The difficulty with this site is that it asks for several kinds of chemistry at once. Part of it is broad and aromatic, with tryptophans and a proline that reward flat, greasy side chains. Around that lie lysines, which call for acidic partners, and a belt of asparagines, glutamines and a charged helix, whose polar groups lose water on binding and need something in return. A small binder must satisfy all of this with a few dozen side chains.

The target was a DUF4189 domain-containing protein from Gammaproteobacteria, possibly just one domain of it: MKTQHLFLFGLMSASIFAISNSAQAEYGCQAGHIPVNQGPQQVCVADYNLPHWNQTQRKKTTGYWQKTWGAIAPSPTDAILGVAESVGSKKEAEKIAIADCKAKGGTDCEVDFAYHNQCAVMIVGSKTYQNYGNATIAEATQRGLADCNQREKGCRVYYSACAKPIYHRR
The binder was an 82-residue miniprotein, which began as: MEVLLRFDEESATYKLILIDSNGKPYKTISLPYISDEEEVEESKEDIKSYLKFAYPDLKEDIEEVAEEVAKLKKKLIKEMKE

Predicted complex (target, then binder):
Amino acid sequence: MKTQHLFLFGLMSASIFAISNSAQAEYGCQAGHIPVNQGPQQVCVADYNLPHWNQTQRKKTTGYWQKTWGAIAPSPTDAILGVAESVGSKKEAEKIAIADCKAKGGTDCEVDFAYHNQCAVMIVGSKTYQNYGNATIAEATQRGLADCNQREKGCRVYYSACAKPIYHRR
Amino acid sequence: MEVLLRFDEESATYKLILIDSNGKPYKTISLPYISDEEEVEESKEDIKSYLKFAYPDLKEDIEEVAEEVAKLKKKLIKEMKE
């Protein structure tokens, strides 16, 4: 009785924490929640879609997602940038970016980066520029600045935008 | 190492959740939406490149994670079109 009480409730106070957490779900969170890091702590946040993606059954959506495109067309000689944001095709995005660059006075406008369903950043340094794509501007920026800083100084974000997909109901 | 992948309709991105060897989730990564299965194979190199940058300690596991994410993306694409 004493030993069992001490084992169950004494030094095993941590077991009460562990039991309530470890007995809930495969991923350390209760059903319908996902774990995320918030600073030094891990917290469970609601994810109403998690059971549908990790189980045998998912309710079918009634619509579809359309690609959208962006393009980045610099004129390096003139230090001019033409852009297109969130348009329906790659060709149209490229045309718009070139036209925008020329309308601003660019003489050697060329598409350097065409992208779809993501975000893009142009990172400029003391010597070069480069475009990066990722799901968010933050992640594209983090990658782009890290790469630029390995090569040169004065790295900064010059341009950023997203071409997010558009949902259409059926 | 285990991974969990879901599509978040509000942001229109995949959320990749990395789960360590102790079963504790420790990171959520946003990945671009992919509508075509052909693009999934191309995306594996982007995932490997990002993980090498963001999580170099994964080392050999990076390849396994990229393969598993590709499988999950193909499954999600198929389910979302049906």

Every pose and every ranking described here came out of a calculation, and nothing was tested at the bench.

In the starting model, the binder's first two strands lay near the target's W53 and W65. F7, A12 and Y33 touched W65, and A12 and Y33 also reached P165. P32 sat in a loop against the target's Q118, N134 and A135. At the start of the binder's first helix, D36 and E39 formed salt bridges with K67. Further along that helix, S49 hydrogen-bonded to R143 and F53 rested on A146. Each variant below was built on the running best at that point.

The first variant carried three substitutions: R6K on strand 1, F53W on helix 1 and L76K on helix 2. It was predicted to bind much worse, so the starting design remained the running best. R6 had paired with D47 and lain against W53, F53 had touched A146, and L76 had no lasting contact. No reliable pose emerged for the variant, so the contacts cannot say which change did the harm.

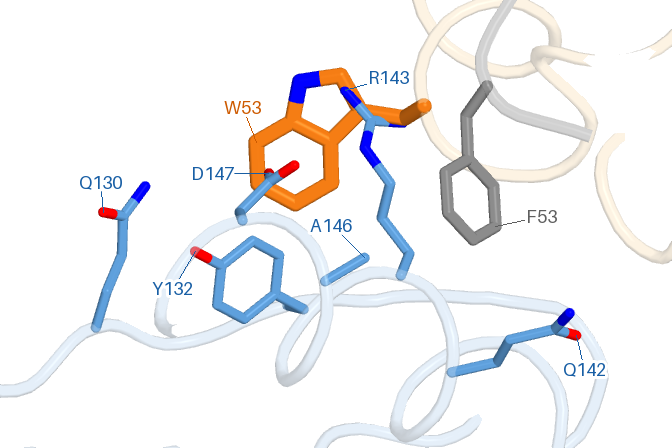
F53W, with the old side chain in gray, the new one in orange and target residues including Q142, R143 and A146 in blue; the variant is laid onto the earlier pose. Throughout, dashed lines are the polar contacts of just the one model drawn; a bond that most other predictions lack is treated as absent in the text.

Next came F7I and A12Y, on the first two strands, with I29R on strand 3. Computed binding stayed about level, and the running best was kept. I7 lost F7's contact with W65 and only grazed T56, while Y12 held W65 and P165 and added N117. R29 found no stable partner. The pose moved, costing E39 its salt bridge with K67 but bringing R6 against H52. One reading is that the larger aromatic at 12 made up for the ring lost at 7, though the set cannot separate them.

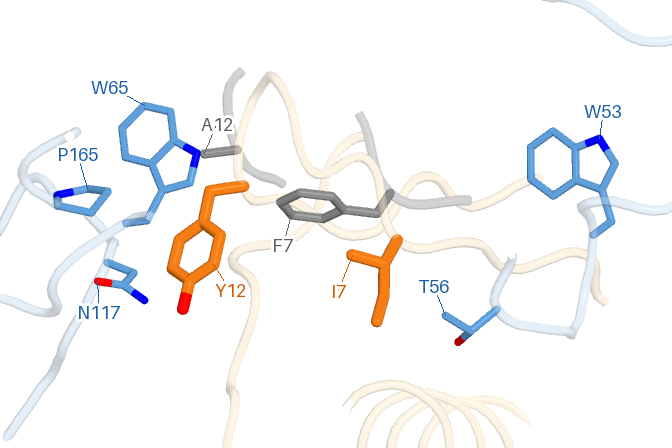
A12Y and F7I, near the target's W53, T56, W65, N117 and P165.

A single substitution followed in the loop before helix 1: Y33F. This variant was expected to be a stronger binder and became the running best. Y33 had lain against W65 and P165, and F33 did the same after a shift in pose. The change removed only a hydroxyl, so a plausible reason is that a less polar ring suits this aromatic, greasy patch better.

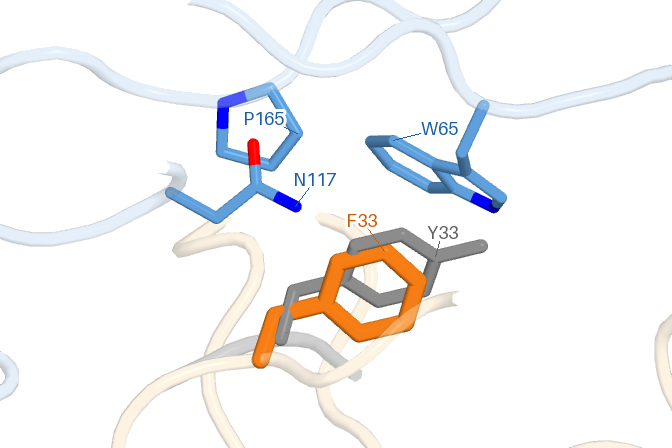
Y33F, beside the target's W65, N117 and P165.

The next variant combined P32A and I34M, both in that loop, with E64K on helix 2. It underperformed in silico by a wide margin and was set aside. P32 had been in contact with Q118, N134 and A135, whereas the binder's I34 and E64 had no steady partners. With no dependable pose for the variant, the loss could not be assigned to any one of the three.

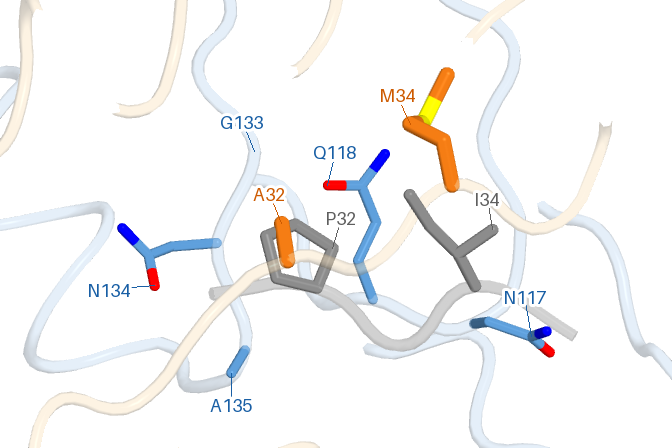
P32A and I34M, near the target's N117, Q118, G133, N134 and A135.

P32A was then made alone. Computed binding went down sharply, and the running best was unchanged. Where P32 had pressed against Q118, N134 and A135, A32 made only slight contact with N117, Q118 and A135, and the pose shifted. Alanine is smaller than proline, so it probably covered less of this surface.

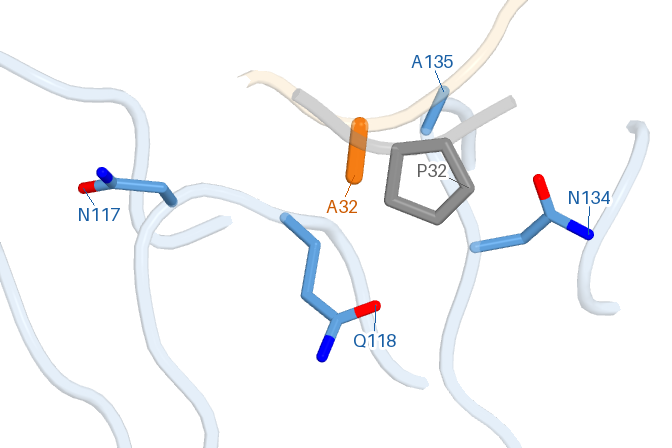
P32A, beside the target's N117, Q118, N134 and A135.

At the start of helix 1, D36S swapped an acid for a small, neutral side chain. The variant was predicted to bind worse and was not carried forward. D36 had formed a salt bridge with K67, while S36 had no stable contact. Serine carries no charge to offer the lysine, which probably accounts for the drop.

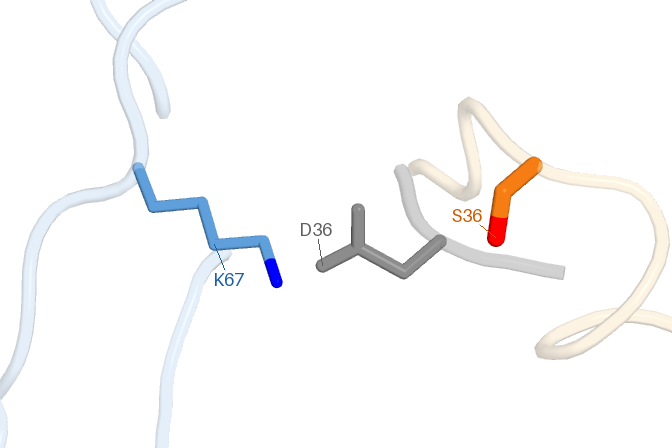
D36S, near the target's K67.

Three substitutions came together in the next variant: L31M on strand 3, P32K in the loop and F53V on helix 1. They were predicted to diminish binding severely, and the running best stood. M31 kept L31's faint touch on A135. K32 held on to Q118 but lost N134 and A135, and V53 lost all of F53's contacts with Q142, R143 and A146. S49 also lost its hydrogen bond to R143. Less nonpolar contact at 32 and 53 may explain the fall, but the shares are unknown.

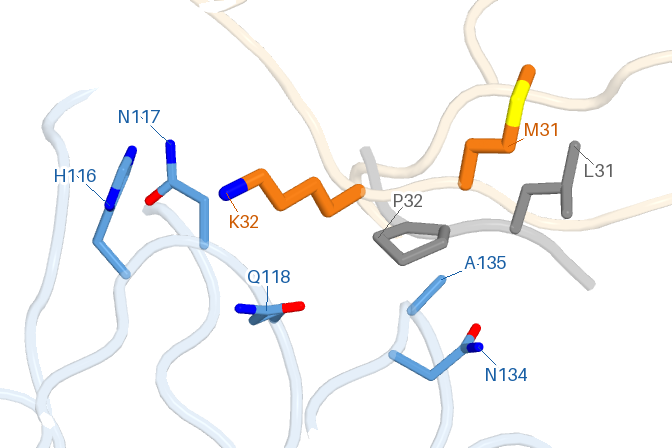
P32K and L31M, near the target's H116, N117, Q118, N134 and A135.

F33P replaced the loop's aromatic ring with a proline. The variant was expected to be a far weaker binder, so F33 stayed. F33 had been lying against W65 and P165, but the model gave no trustworthy pose for P33. Proline is nonpolar too, which suggests that the aromatic ring itself matters here, although proline's effect on the backbone could also be to blame.

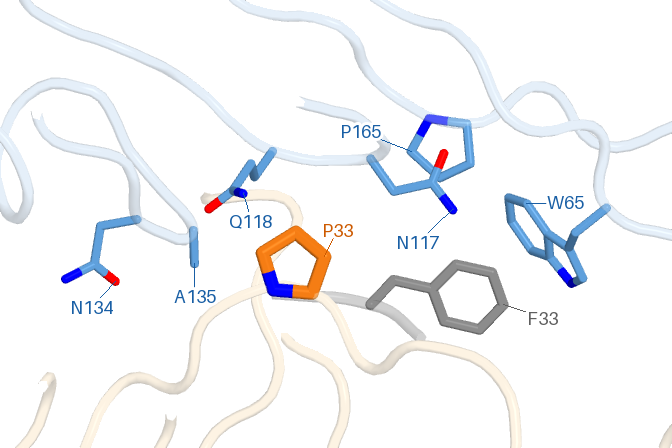
F33P, with the target's W65, N117, Q118, N134, A135 and P165, the variant laid onto the earlier pose.

The following variant joined T13K and I17M, both on strand 2, with F33M in the loop. It did far worse than the running best in silico and was dropped. Before the change, T13 touched A135, I17 touched the target's I34, and F33 covered W65 and P165. No clear pose was found afterward, so the contacts leave the result unexplained.

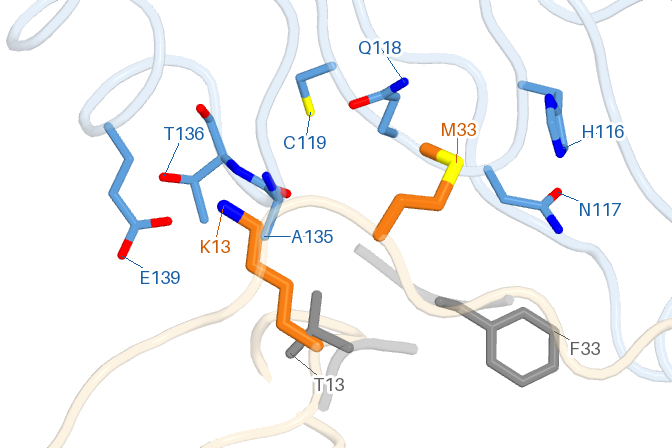
F33M and T13K, with target residues including N117, Q118, A135, T136 and E139, the variant laid onto the earlier pose.

E39Q, on helix 1, kept roughly the size of the side chain but removed its charge. Computed binding went down, and E39 was retained. E39 had made a salt bridge with K67 and a hydrogen bond to H116, while Q39 only brushed K67. As the pose shifted, D36 also lost its salt bridge with K67, and P32 lost Q118. The missing negative charge is the likeliest cause.

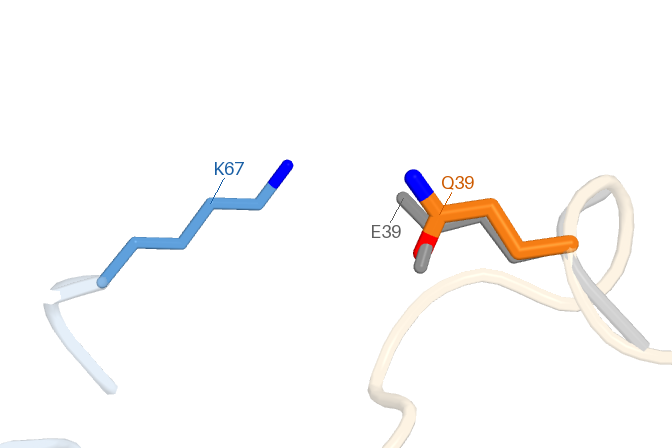
E39Q, near the target's K67, with the old binder laid onto the new pose.

The next variant enlarged three positions at once: S30F on strand 3, and P32W and S35E in the loop. It was predicted to bind worse, leaving the running best in place. F30 settled on E139, which S30 had only grazed. W32 left Q118, N134 and A135 for W65, N117 and P165, and E35 found no lasting partner. L5 gained a hydrogen bond between its backbone and that of N54, but F7 lost W65 and A12 lost both W65 and P165. Bulk at 32 may have displaced these smaller contacts, though the three changes were not tested apart.

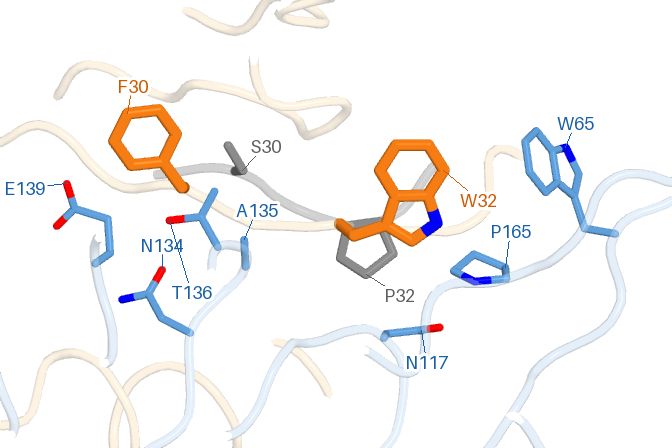
P32W and S30F, with target residues including W65, N117, N134, A135, E139 and P165, the old binder laid onto the new pose.

R6V on strand 1, S30I on strand 3 and P32F in the loop were tried together. This variant was expected to bind far more weakly, and none of the three was kept. In the running best, R6 lay against Y48, S30 lightly touched N134, A135 and E139, and P32 covered Q118, N134 and A135. The new pose was too uncertain to show what replaced those contacts, so the cause stays open.

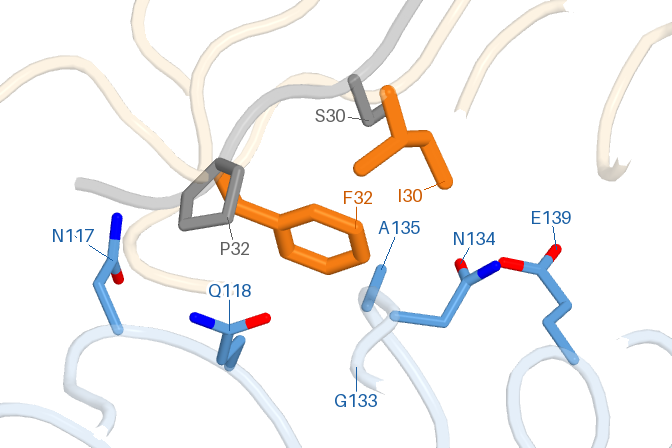
P32F and S30I, near the target's N117, Q118, G133, N134, A135 and E139.

E39D preserved the acid on helix 1 but shortened its side chain. The variant underperformed in silico, and E39 stayed. D39 had neither the salt bridge with K67 nor the hydrogen bond to H116. D36 lost K67 as well, S49 lost R143, and P32 lost N134. The shifted pose gave Y50 new contacts with Q118, N134 and A135, evidently not enough to compensate. The shorter acid probably fell short of K67.

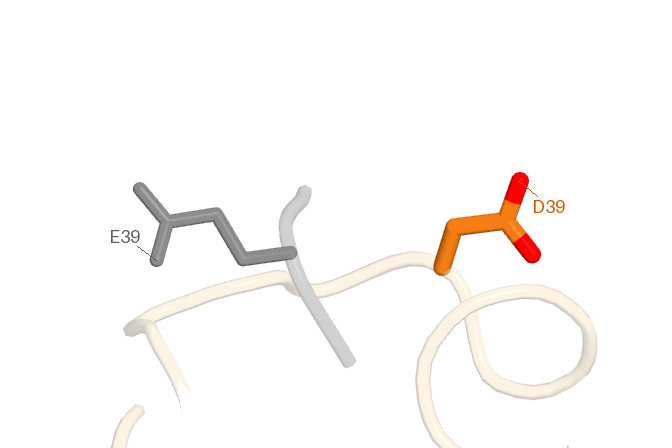
E39D, with the old binder laid onto the new pose; no target residue is close enough to be drawn.

D36K reversed the charge at the start of helix 1. It was predicted to diminish binding, so the running best kept D36. The salt bridge between D36 and K67 vanished, and K36 gained no steady partner. E39 also lost its hydrogen bond to H116, and P32 its contact with N134. Two positive charges repel, a simple reason for lysine to be a poor match for K67.

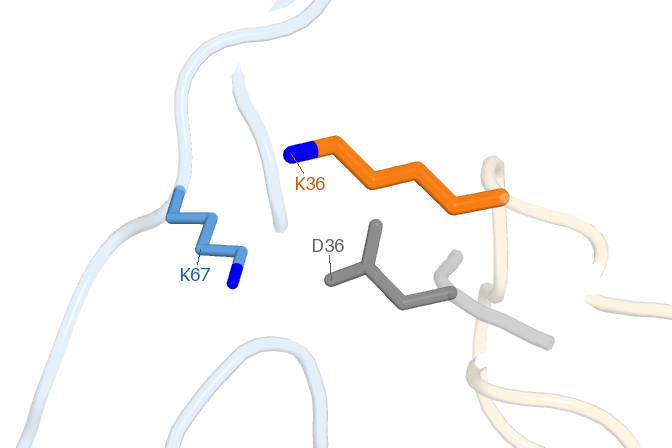
D36K, near the target's K67.

Another variant combined E2K on strand 1, I17V on strand 2 and K27P in a loop. It was predicted to bind much better and became the running best, with all three substitutions carried forward. Neither residue 2 nor P27 had a steady contact, while V17 moved from the target's I34 to W53. In the shifted pose, the backbones of V3 and L5 hydrogen-bonded to N54 and R6 reached A31, though S49 lost R143. The added hydrogen bonds along strand 1 may account for much of the gain, but no single substitution can claim it.

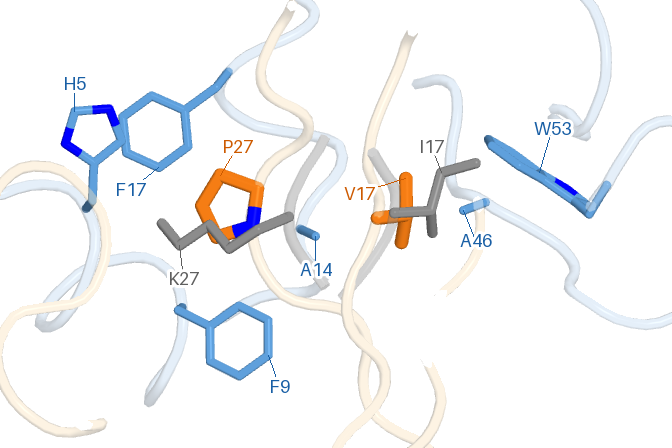
I17V and K27P, with target residues including A46 and W53, the old binder laid onto the new pose.

On this background, P32A was joined by T28P in a loop and A70V on helix 2. Computed binding barely changed, and the running best was kept. A32 had only light contact with N117, Q118 and A135, and neither P28 nor V70 had a stable partner. R6 lost A31, and Y50 gave up G133 and N134. In exchange, S30 and Y50 both hydrogen-bonded to E139. Those new polar contacts may have offset the weaker packing at 32.

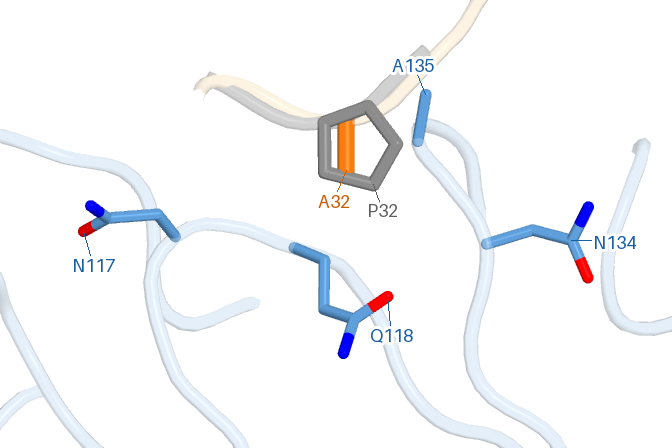
P32A, beside the target's N117, Q118, N134 and A135.

The next variant held L5F on strand 1, F53S on helix 1 and L76F on helix 2. It was predicted to bind far worse and was rejected. F5 lost the backbone hydrogen bonds that L5 had made to N54, and only skimmed Q55 and T56. S53 lost Q142, R143 and A146, and F76 traded N54 and Q55 for a glancing touch on Q57. R6, F33 and Y50 lost contacts too. Serine is small and polar, so it could not replace the phenylalanine's packing, but the damage was spread too widely to blame one change.

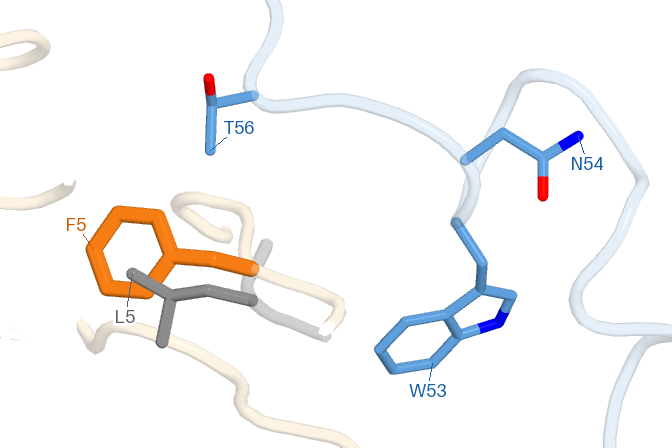
L5F, near the target's W53, N54 and T56.

P32A was also made alone on this background. Computed binding dropped steeply, and P32 was retained. A32 again touched N117, Q118 and A135 only lightly, and R6 lost its contact with A31. As before, the smaller side chain probably left this patch poorly covered. Because P32A had held level alongside T28P and A70V, one or both of those changes seem to have compensated for it.

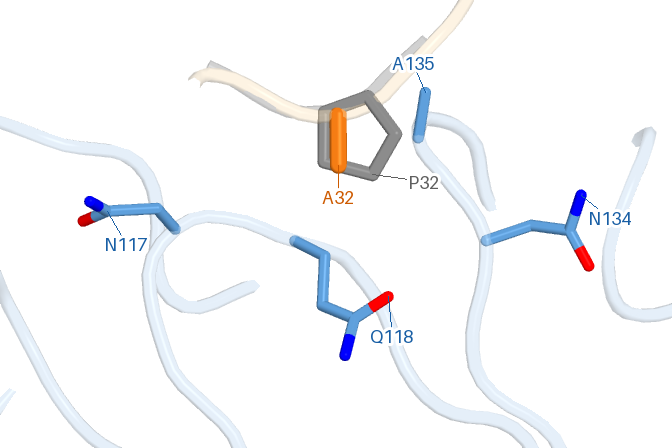
P32A, beside the target's N117, Q118, N134 and A135.

The overall best was therefore the design carrying E2K, I17V, K27P and Y33F, predicted to bind far better than the starting one: MKVLLRFDEESATYKLVLIDSNGKPYPTISLPFISDEEEVEESKEDIKSYLKFAYPDLKEDIEEVAEEVAKLKKKLIKEMKE

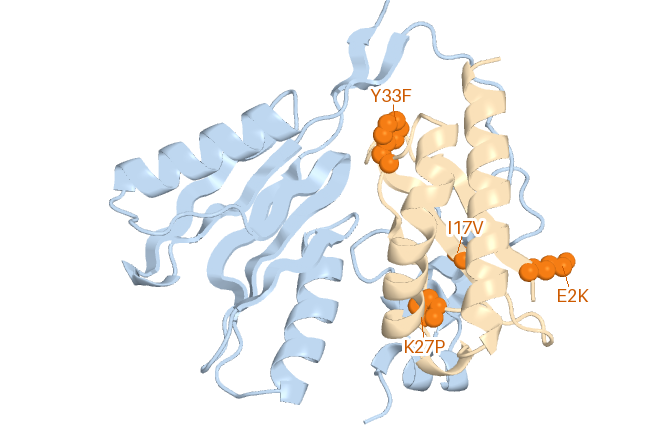
The whole final complex, with the target in pale blue, the binder in pale orange and the side chains that differ from the start as orange spheres.

What, then, does this target want from a binder? The predictions favor a flat aromatic at 33 against W65 and P165, with phenylalanine ahead of tyrosine. Proline there was much worse, and methionine appeared only in a losing group.

They favor proline at 32, against Q118 and A135. Alanine alone cost a great deal on two backgrounds, and was tolerated only beside T28P and A70V. Lysine, tryptophan and phenylalanine all lost in company, so the evidence against them is less direct.

Facing K67, they favor acids at 36 and 39. Every single substitution there was predicted to weaken binding, whether it removed the charge, reversed it or, at 39, merely shortened the side chain. In the final model the salt bridge to K67 comes from E39, so the role of D36 is less certain.

Other lessons are more tentative. F53 packs on Q142, R143 and A146, and tryptophan, valine and serine there all appeared in losing groups. Leucines at 5 and 76 and arginine at 6 also look worth keeping, on similarly mixed evidence. Strand 1 seems to do well when its backbone hydrogen-bonds to N54, and valine at 17, against W53, belonged to the group that brought the largest gain.

What to avoid, on these predictions, is neutral or positive side chains facing K67, trimming the proline at 32, and giving up the ring at 33.